# Minibinder variants against a Rhodomicrobium response regulator receiver

The target was a response regulator receiver from Rhodomicrobium.

Target sequence: MVEQRALAGARVLIVEDDALSAHVAQEMLAELGCSVTGVAASVDQALHEINNEKQLDCVMLDVRLGRELSSDIATYLLQQNLPFIICSGYDIKLPGMNIPVVDKPYTVAALAQALSLAMTQKAL

Starting binder sequence: RPWIIETVGNRTTKTAEIPRSDLERARRNVPGYKAALALIGIELSAAERVGERTATVEYVIVRQ

Predicted complex (target, then binder):
Amino acid sequence: MVEQRALAGARVLIVEDDALSAHVAQEMLAELGCSVTGVAASVDQALHEINNEKQLDCVMLDVRLGRELSSDIATYLLQQNLPFIICSGYDIKLPGMNIPVVDKPYTVAALAQALSLAMTQKAL
Amino acid sequence: RPWIIETVGNRTTKTAEIPRSDLERARRNVPGYKAALALIGIELSAAERVGERTATVEYVIVRQ
């Protein structure tokens, strides 16, 4: 059973260029009691917002932002030891990494589990 | 792609013009997200008006 208490008040950045997916993510995060710090639609915007947000707890990172891949963002987040999950519309493999993945379209329960896992790993 | 966002009570509407090439991806995900949101008492509906190069999309969220 996934405990939801760890998510309340968490500050989450959404990195997503698709309007529907971003809208859904905002609504699901609100249901979980999370705060959305922003929605970044490009690699440059995401890196800028990650650097400028003082207290960011987790990132929801889409694999693809339009024609760009988000691998540079993922690398940066790993370097900063900042928790994140991968949101994927397709197969992705990150060998040797414990990054939670949710497949689109996802449920609130799947999202909650992925976020909780990502943030618990940082606490360890 | 700026969204026009309107909230009246428990209803939020997001409207935007998107490239027609983005429409198929959006359409593909609507049924799954609609089902997922219904589990937590949130209604999602989608409407679109398709032009030659762009489409206008409207996503309505209603919280129960």

All structures and binding outcomes described here were predicted computationally, and none was measured.

## Round 1

With the binder mutations Gly32→Tyr, Tyr33→Ile and Ile61→Tyr, predicted affinity fell below that of the starting design. Tyr33, in the binder's helix, had rested against target Leu20, Val24, Pro105 and Tyr106, and Ile61, in strand 4, against target His23 and Glu27. The variant could not be placed reliably, leaving each mutation's role unclear.

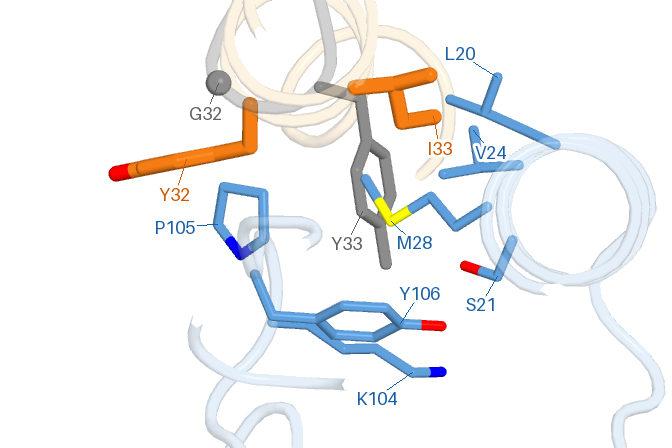
Tyr33→Ile and Gly32→Tyr overlaid on the earlier pose, with old side chains gray, new ones orange and target residues, including Leu20, Val24 and Pro105, blue. Throughout, dashed lines are the polar contacts of just the one model drawn; the text follows the consensus of the predictions, so the two can differ.

## Round 2

Arg1→Pro, Lys14→Arg and Ile42→Met gave a large predicted gain and were carried forward. In strand 3, Met42 reached target Glu27 and Glu31, whereas isoleucine had made no steady contact. In strand 2, Arg14 still lay against target His23 and hydrogen-bonded to Gln26. Binder Trp3 also gained target Asp18, while Pro1 had no stable partner. No single mutation could be credited.

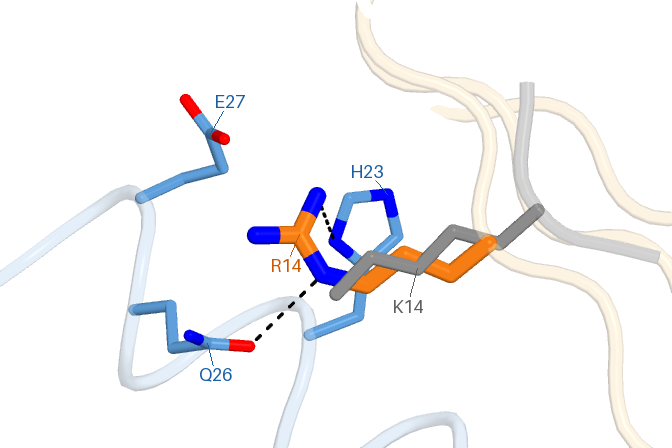
Lys14→Arg beside target His23, Gln26 and Glu27.

## Round 3

Predicted affinity fell sharply with Met42→Asn. Methionine had lain along target Glu27 and Glu31, and no reliable complex emerged without it. A short, polar side chain may be poorly suited to covering the aliphatic portions of these glutamates.

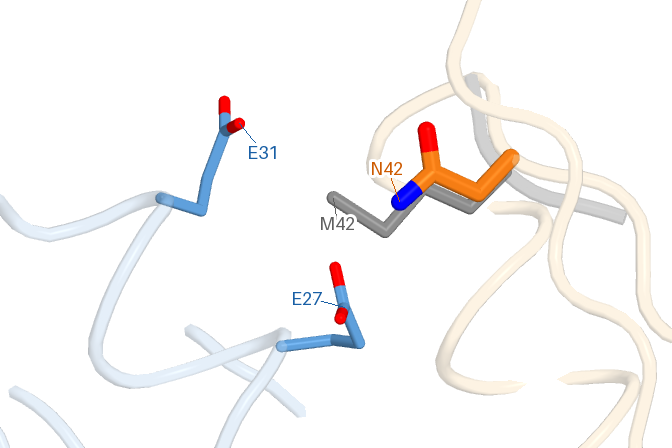
Met42→Asn overlaid on the earlier pose, with target Glu27 and Glu31.

## Round 4

The variant carrying Asn29→Gly, Tyr59→Arg and Val60→Lys was predicted to bind far more weakly, and its placement was uncertain. In strand 4, Tyr59 had covered target Ala19 and Leu20 and shared a backbone hydrogen bond with His23; binder Asn29 and Val60 were peripheral. Putting a charge on that nonpolar patch was one possible cause.

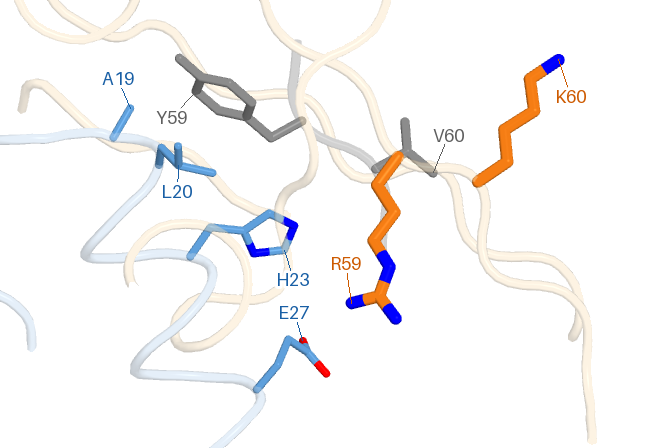
Tyr59→Arg and Val60→Lys overlaid on the earlier pose, near target Ala19, Leu20 and His23.

## Round 5

With Ile61→Phe, predicted affinity rose sharply, making this the best design so far. Isoleucine had contacted target His23, Val24 and Glu27, whereas the ring met Leu20 and His23. Binder Pro2 and Trp3 gained target Ala41 and Val39, respectively, although backbone hydrogen bonds to target His23 were lost. A broad, nonpolar ring probably fitted this face of the target helix better.

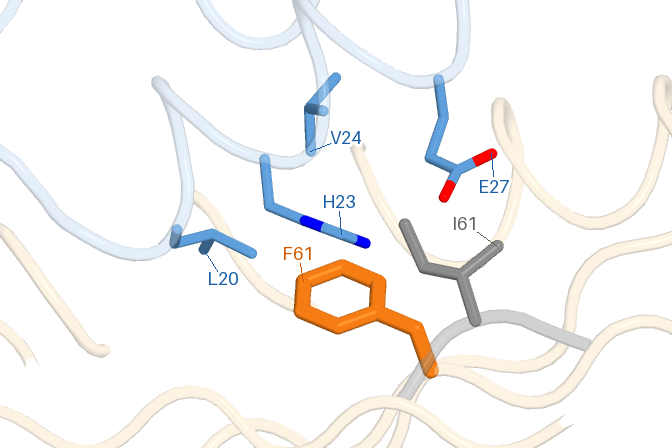
Ile61→Phe with target Leu20, His23, Val24 and Glu27.

## Round 6

Tyr33→Trp with Leu37→Ile produced a predicted loss. Trp33 kept the tyrosine's partners and added target Ser21, and Ile37 settled against target Val24, but binder Ala36 left target Thr107. These contacts did not readily explain the decline.

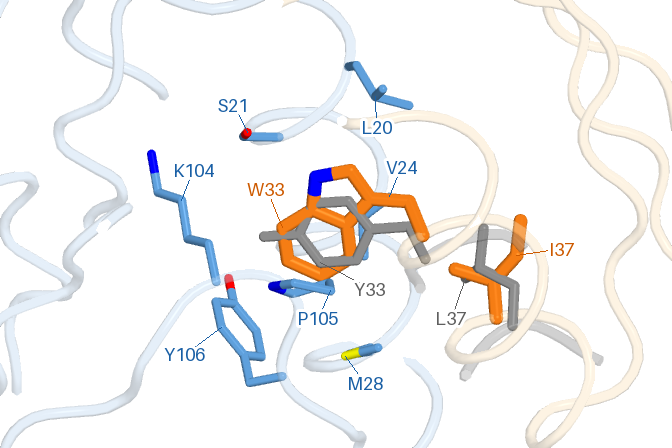
Tyr33→Trp and Leu37→Ile near target Ser21, Val24, Met28 and Pro105.

## Round 7

A large predicted loss followed Leu44→Met and Ser45→Arg in strand 3. The binder shifted: Leu44 had rested on target Leu20, but Met44 met target Leu124, and Arg45 found no steady partner. Binder Pro2 lost target Ala41, and Trp3 lost target Asp17 and Asp18. Leucine may help hold the binder in register, though its effect was not isolated.

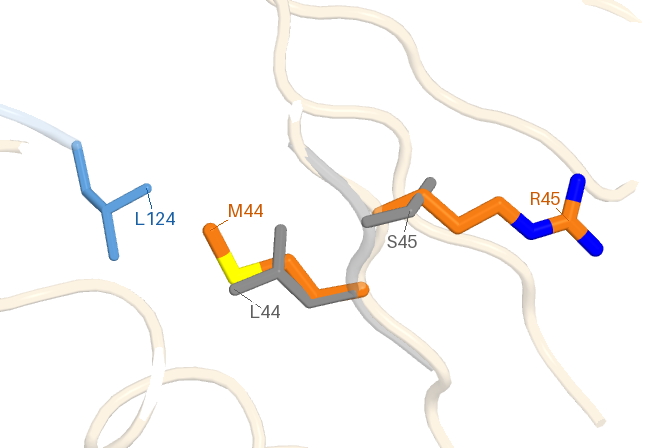
Leu44→Met and Ser45→Arg near target Leu124, with the old binder overlaid on the new pose.

## Round 8

Tyr59→Leu alone lowered predicted affinity greatly. Tyrosine had covered target Ala19 and Leu20, while leucine met Leu20 and His23 in a shifted pose. Binder Trp3 moved from target Asp17 and Asp18 to His23, suggesting that the tyrosine ring helped seat the binder's N-terminal loop as well.

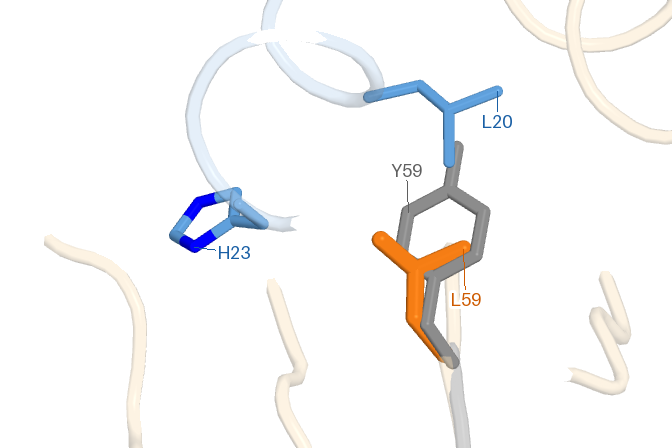
Tyr59→Leu near target Leu20 and His23, with the old binder overlaid on the new pose.

## Round 9

Together, Ala16→Val, Asn29→Glu and Gly32→Ala were predicted to weaken binding greatly. Asn29, in the helix, had lain against target Lys104 and Pro105, whereas Glu29 sat near the like charge of target Asp18. Val16 and Ala32 pressed more closely on target Ala19 and Pro105, respectively. Charge repulsion and crowding were both plausible causes.

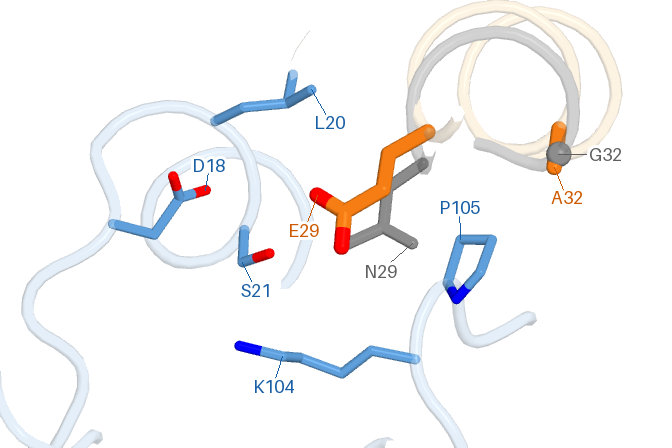
Asn29→Glu and Gly32→Ala near target Asp18, Lys104 and Pro105.

## Round 10

Predicted affinity fell steeply with Gly32→Met. Glycine had only grazed target Pro105, and methionine made fuller contact, but binder Tyr33 traded target Lys104 for Ser21 and binder Ala36 lost target Thr107. The same Tyr33 change had accompanied Ala32, suggesting that a side chain here disturbs the seating of the helix.

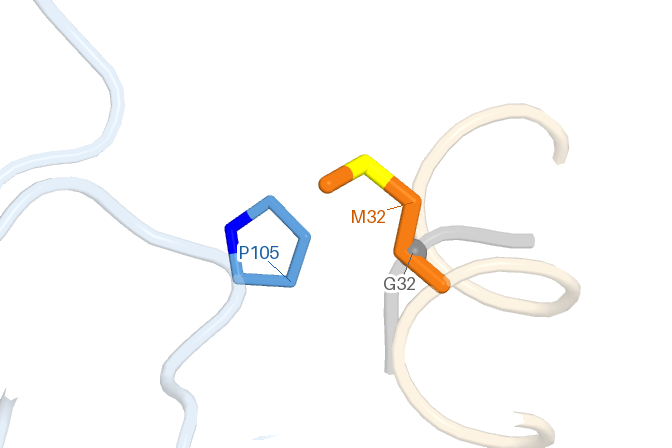
Gly32→Met beside target Pro105.

## Round 11

Pro2→Met and Phe61→Thr brought a large predicted loss, with no dependable binding geometry. Pro2 had touched target Ala41, and Phe61 target Leu20 and His23. Small, polar threonine probably could not replace the ring, although losing the rigid proline may also have mattered.

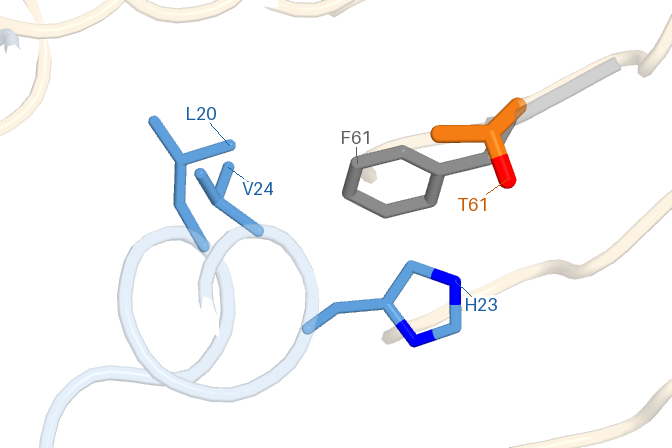
Phe61→Thr overlaid on the earlier pose, with target Leu20, His23 and Val24.

## Round 12

With Arg14→Asn, Val30→Tyr and Ala36→Leu, the design was predicted to bind far more weakly. Arg14 had hydrogen-bonded to target His23 and Gln26, Val30 had brushed target Leu20, and Ala36 had sat against target Thr107. The larger helix residues may have crowded the interface, but the modelled complex was too uncertain to show this.

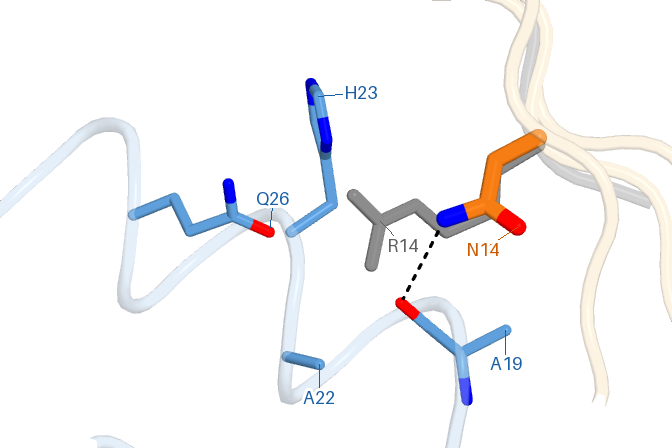
Arg14→Asn with target Ala19, Ala22, His23 and Gln26.

## Round 13

Combining Tyr33→Val and Phe61→Ser sharply reduced predicted affinity. Both rings had contacted target Leu20, with Tyr33 extending to the target's Lys104–Tyr106 loop. The variant had no well-defined position, possibly because the smaller residues left too much of this surface uncovered.

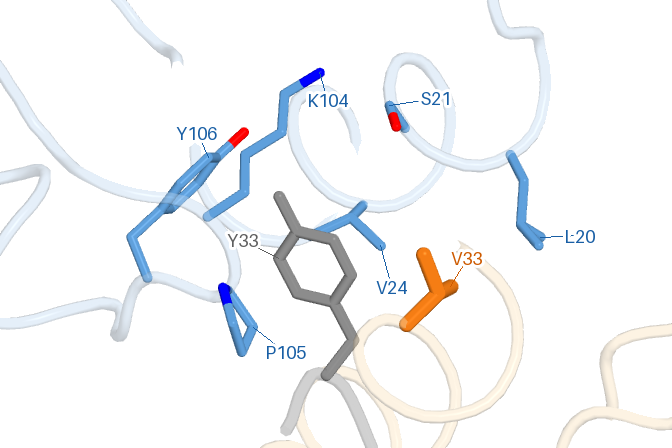
Tyr33→Val near target Leu20, Val24, Pro105 and Tyr106.

## Round 14

Gly32→Leu with Tyr33→Leu gave a large predicted loss. The pair added bulk where glycine had approached target Pro105 and removed the neighbouring ring. No trustworthy complex was obtained, and either mutation could have been responsible.

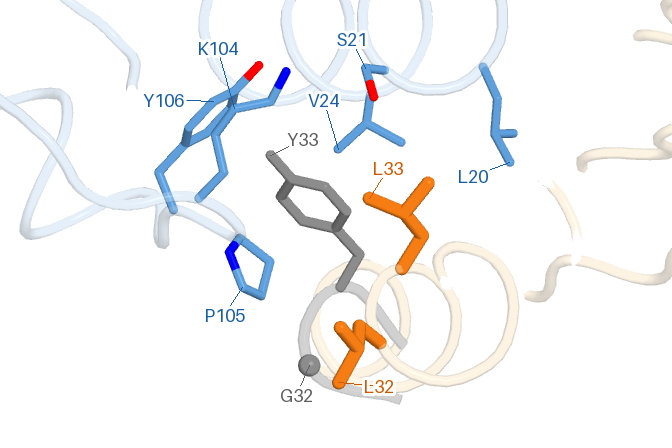
Tyr33→Leu and Gly32→Leu near target Leu20, Val24 and Pro105.

## Round 15

On its own, Tyr33→Leu caused a steep fall in predicted affinity, and the binder again could not be placed reliably. Tyrosine had spanned the gap from target Leu20 and Val24 to the Lys104–Tyr106 loop. In this background, hydrophobicity alone was apparently not enough to replace it.

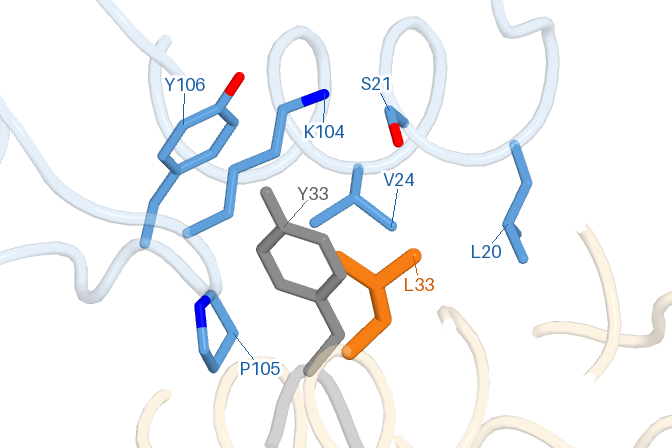
Tyr33→Leu with target Leu20, Val24, Lys104, Pro105 and Tyr106.

## Round 16

The design with Arg14→Val and Met42→Ile was predicted to bind more tightly and became the best design so far. Val14 stayed against target His23 without arginine's hydrogen bonds to His23 and Gln26, so those bonds appeared dispensable. Ile42, the starting residue, maintained contact with target Glu27. Binder Pro1 and Leu37 gained target Val39 and Met28, respectively, and Phe61 exchanged target Leu20 for Val24. Neither mutation was tested alone.

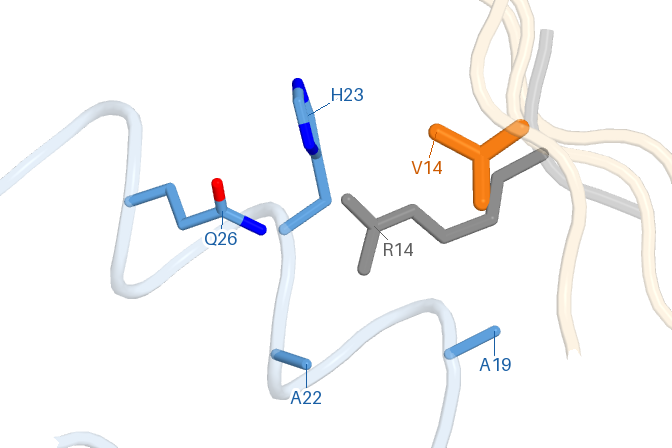
Arg14→Val with target Ala19, Ala22, His23 and Gln26.

## Round 17

Ala16→Thr and Leu44→His left predicted affinity about level and were not retained. Thr16 made fuller contact with target Ala19, and His44 lay on target Leu20 as leucine had. Binder position 44 thus seemed able to accept a more polar residue that preserved this contact.

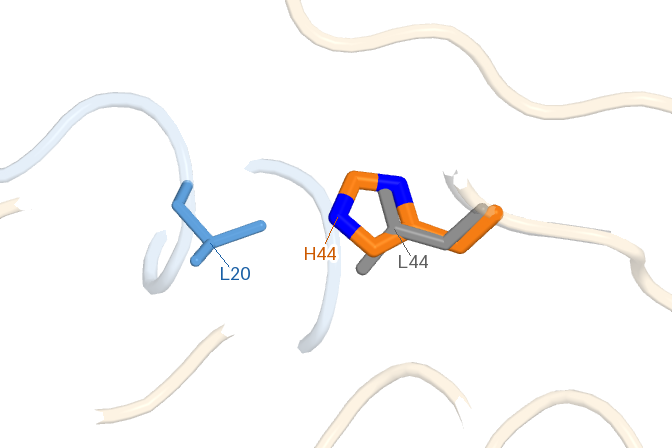
Leu44→His beside target Leu20.

## Round 18

Predicted affinity was essentially unchanged by Tyr33→Asn, which was not carried forward. Of the tyrosine's target partners, asparagine kept only Val24, while binder Leu39 gained target Thr107 and Phe61 regained target Leu20. These gains may have compensated, but the contacts did not clearly explain the contrast with Tyr33→Leu, which was tested in an earlier background.

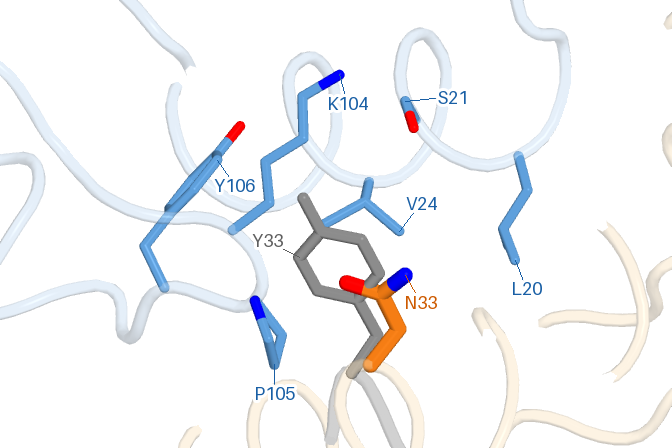
Tyr33→Asn near target Leu20, Val24, Pro105 and Tyr106.

## Round 19

Tyr33→Trp gave neither a clear predicted gain nor a loss, and tyrosine stayed. The larger ring met the same target residues. Binder Leu37 and Leu39 gained target Val24 and Thr107, respectively, perhaps offsetting contacts lost by binder Asn29 and Ala36.

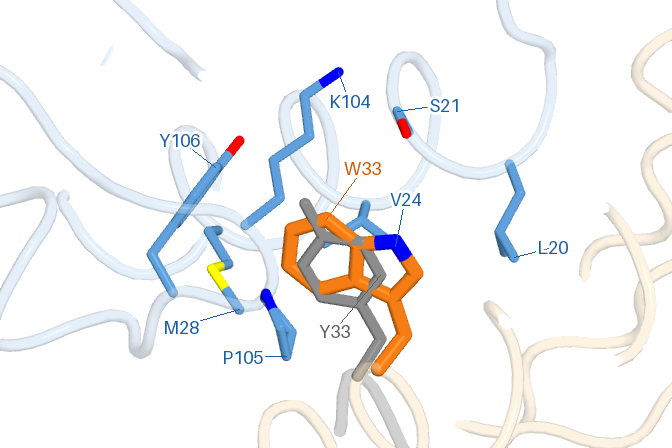
Tyr33→Trp near target Leu20, Val24, Lys104, Pro105 and Tyr106.

## Final design and target preferences

The best design overall came from round 16. It differed from the start by Arg1→Pro, Lys14→Val and Ile61→Phe and was predicted to bind far more tightly, with a confidently modelled interface.

Final binder sequence: PPWIIETVGNRTTVTAEIPRSDLERARRNVPGYKAALALIGIELSAAERVGERTATVEYVFVRQ

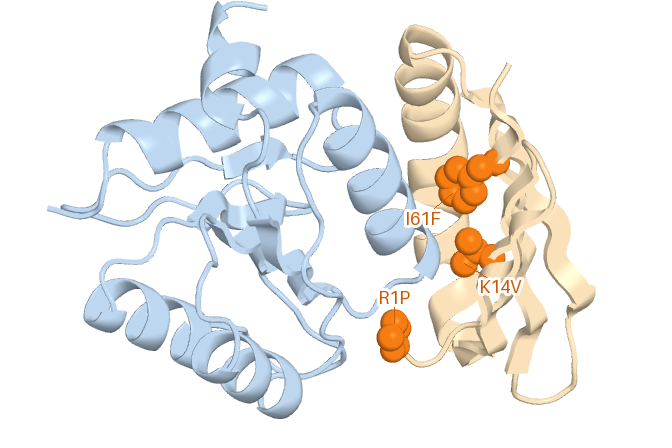
The final complex, with the target pale blue, the binder pale orange and side chains that differ from the start as orange spheres.

The predictions favored largely nonpolar coverage of the target helix around Leu20, His23 and Val24. Single mutations most clearly supported the binder's aromatic Phe61 and Tyr59, a side-chain-free Gly32 beside target Pro105, and a hydrophobic residue at position 42, where Met or Ile lay along target Glu27. Valine sufficed at binder position 14. Binder Tyr33 bridged the target helix and the Lys104–Tyr106 loop, although Trp and Asn were tolerated in the final background.

Around this core, binder Trp3 covered target Asp17–Ala19, Ala22 and Val39. Binder Asn29, Ala36 and Ile40 lined the target's Lys104–Val108 segment, Leu44 met target Leu20, and Arg63 formed a salt bridge with target Glu27. None of these was varied alone.

The predictions disfavored added bulk at binder position 32, Leu at 33 or 59, and Asn at 42. Less directly, combined mutations argued against a small polar residue at 61 and an acidic residue at 29, near target Asp18.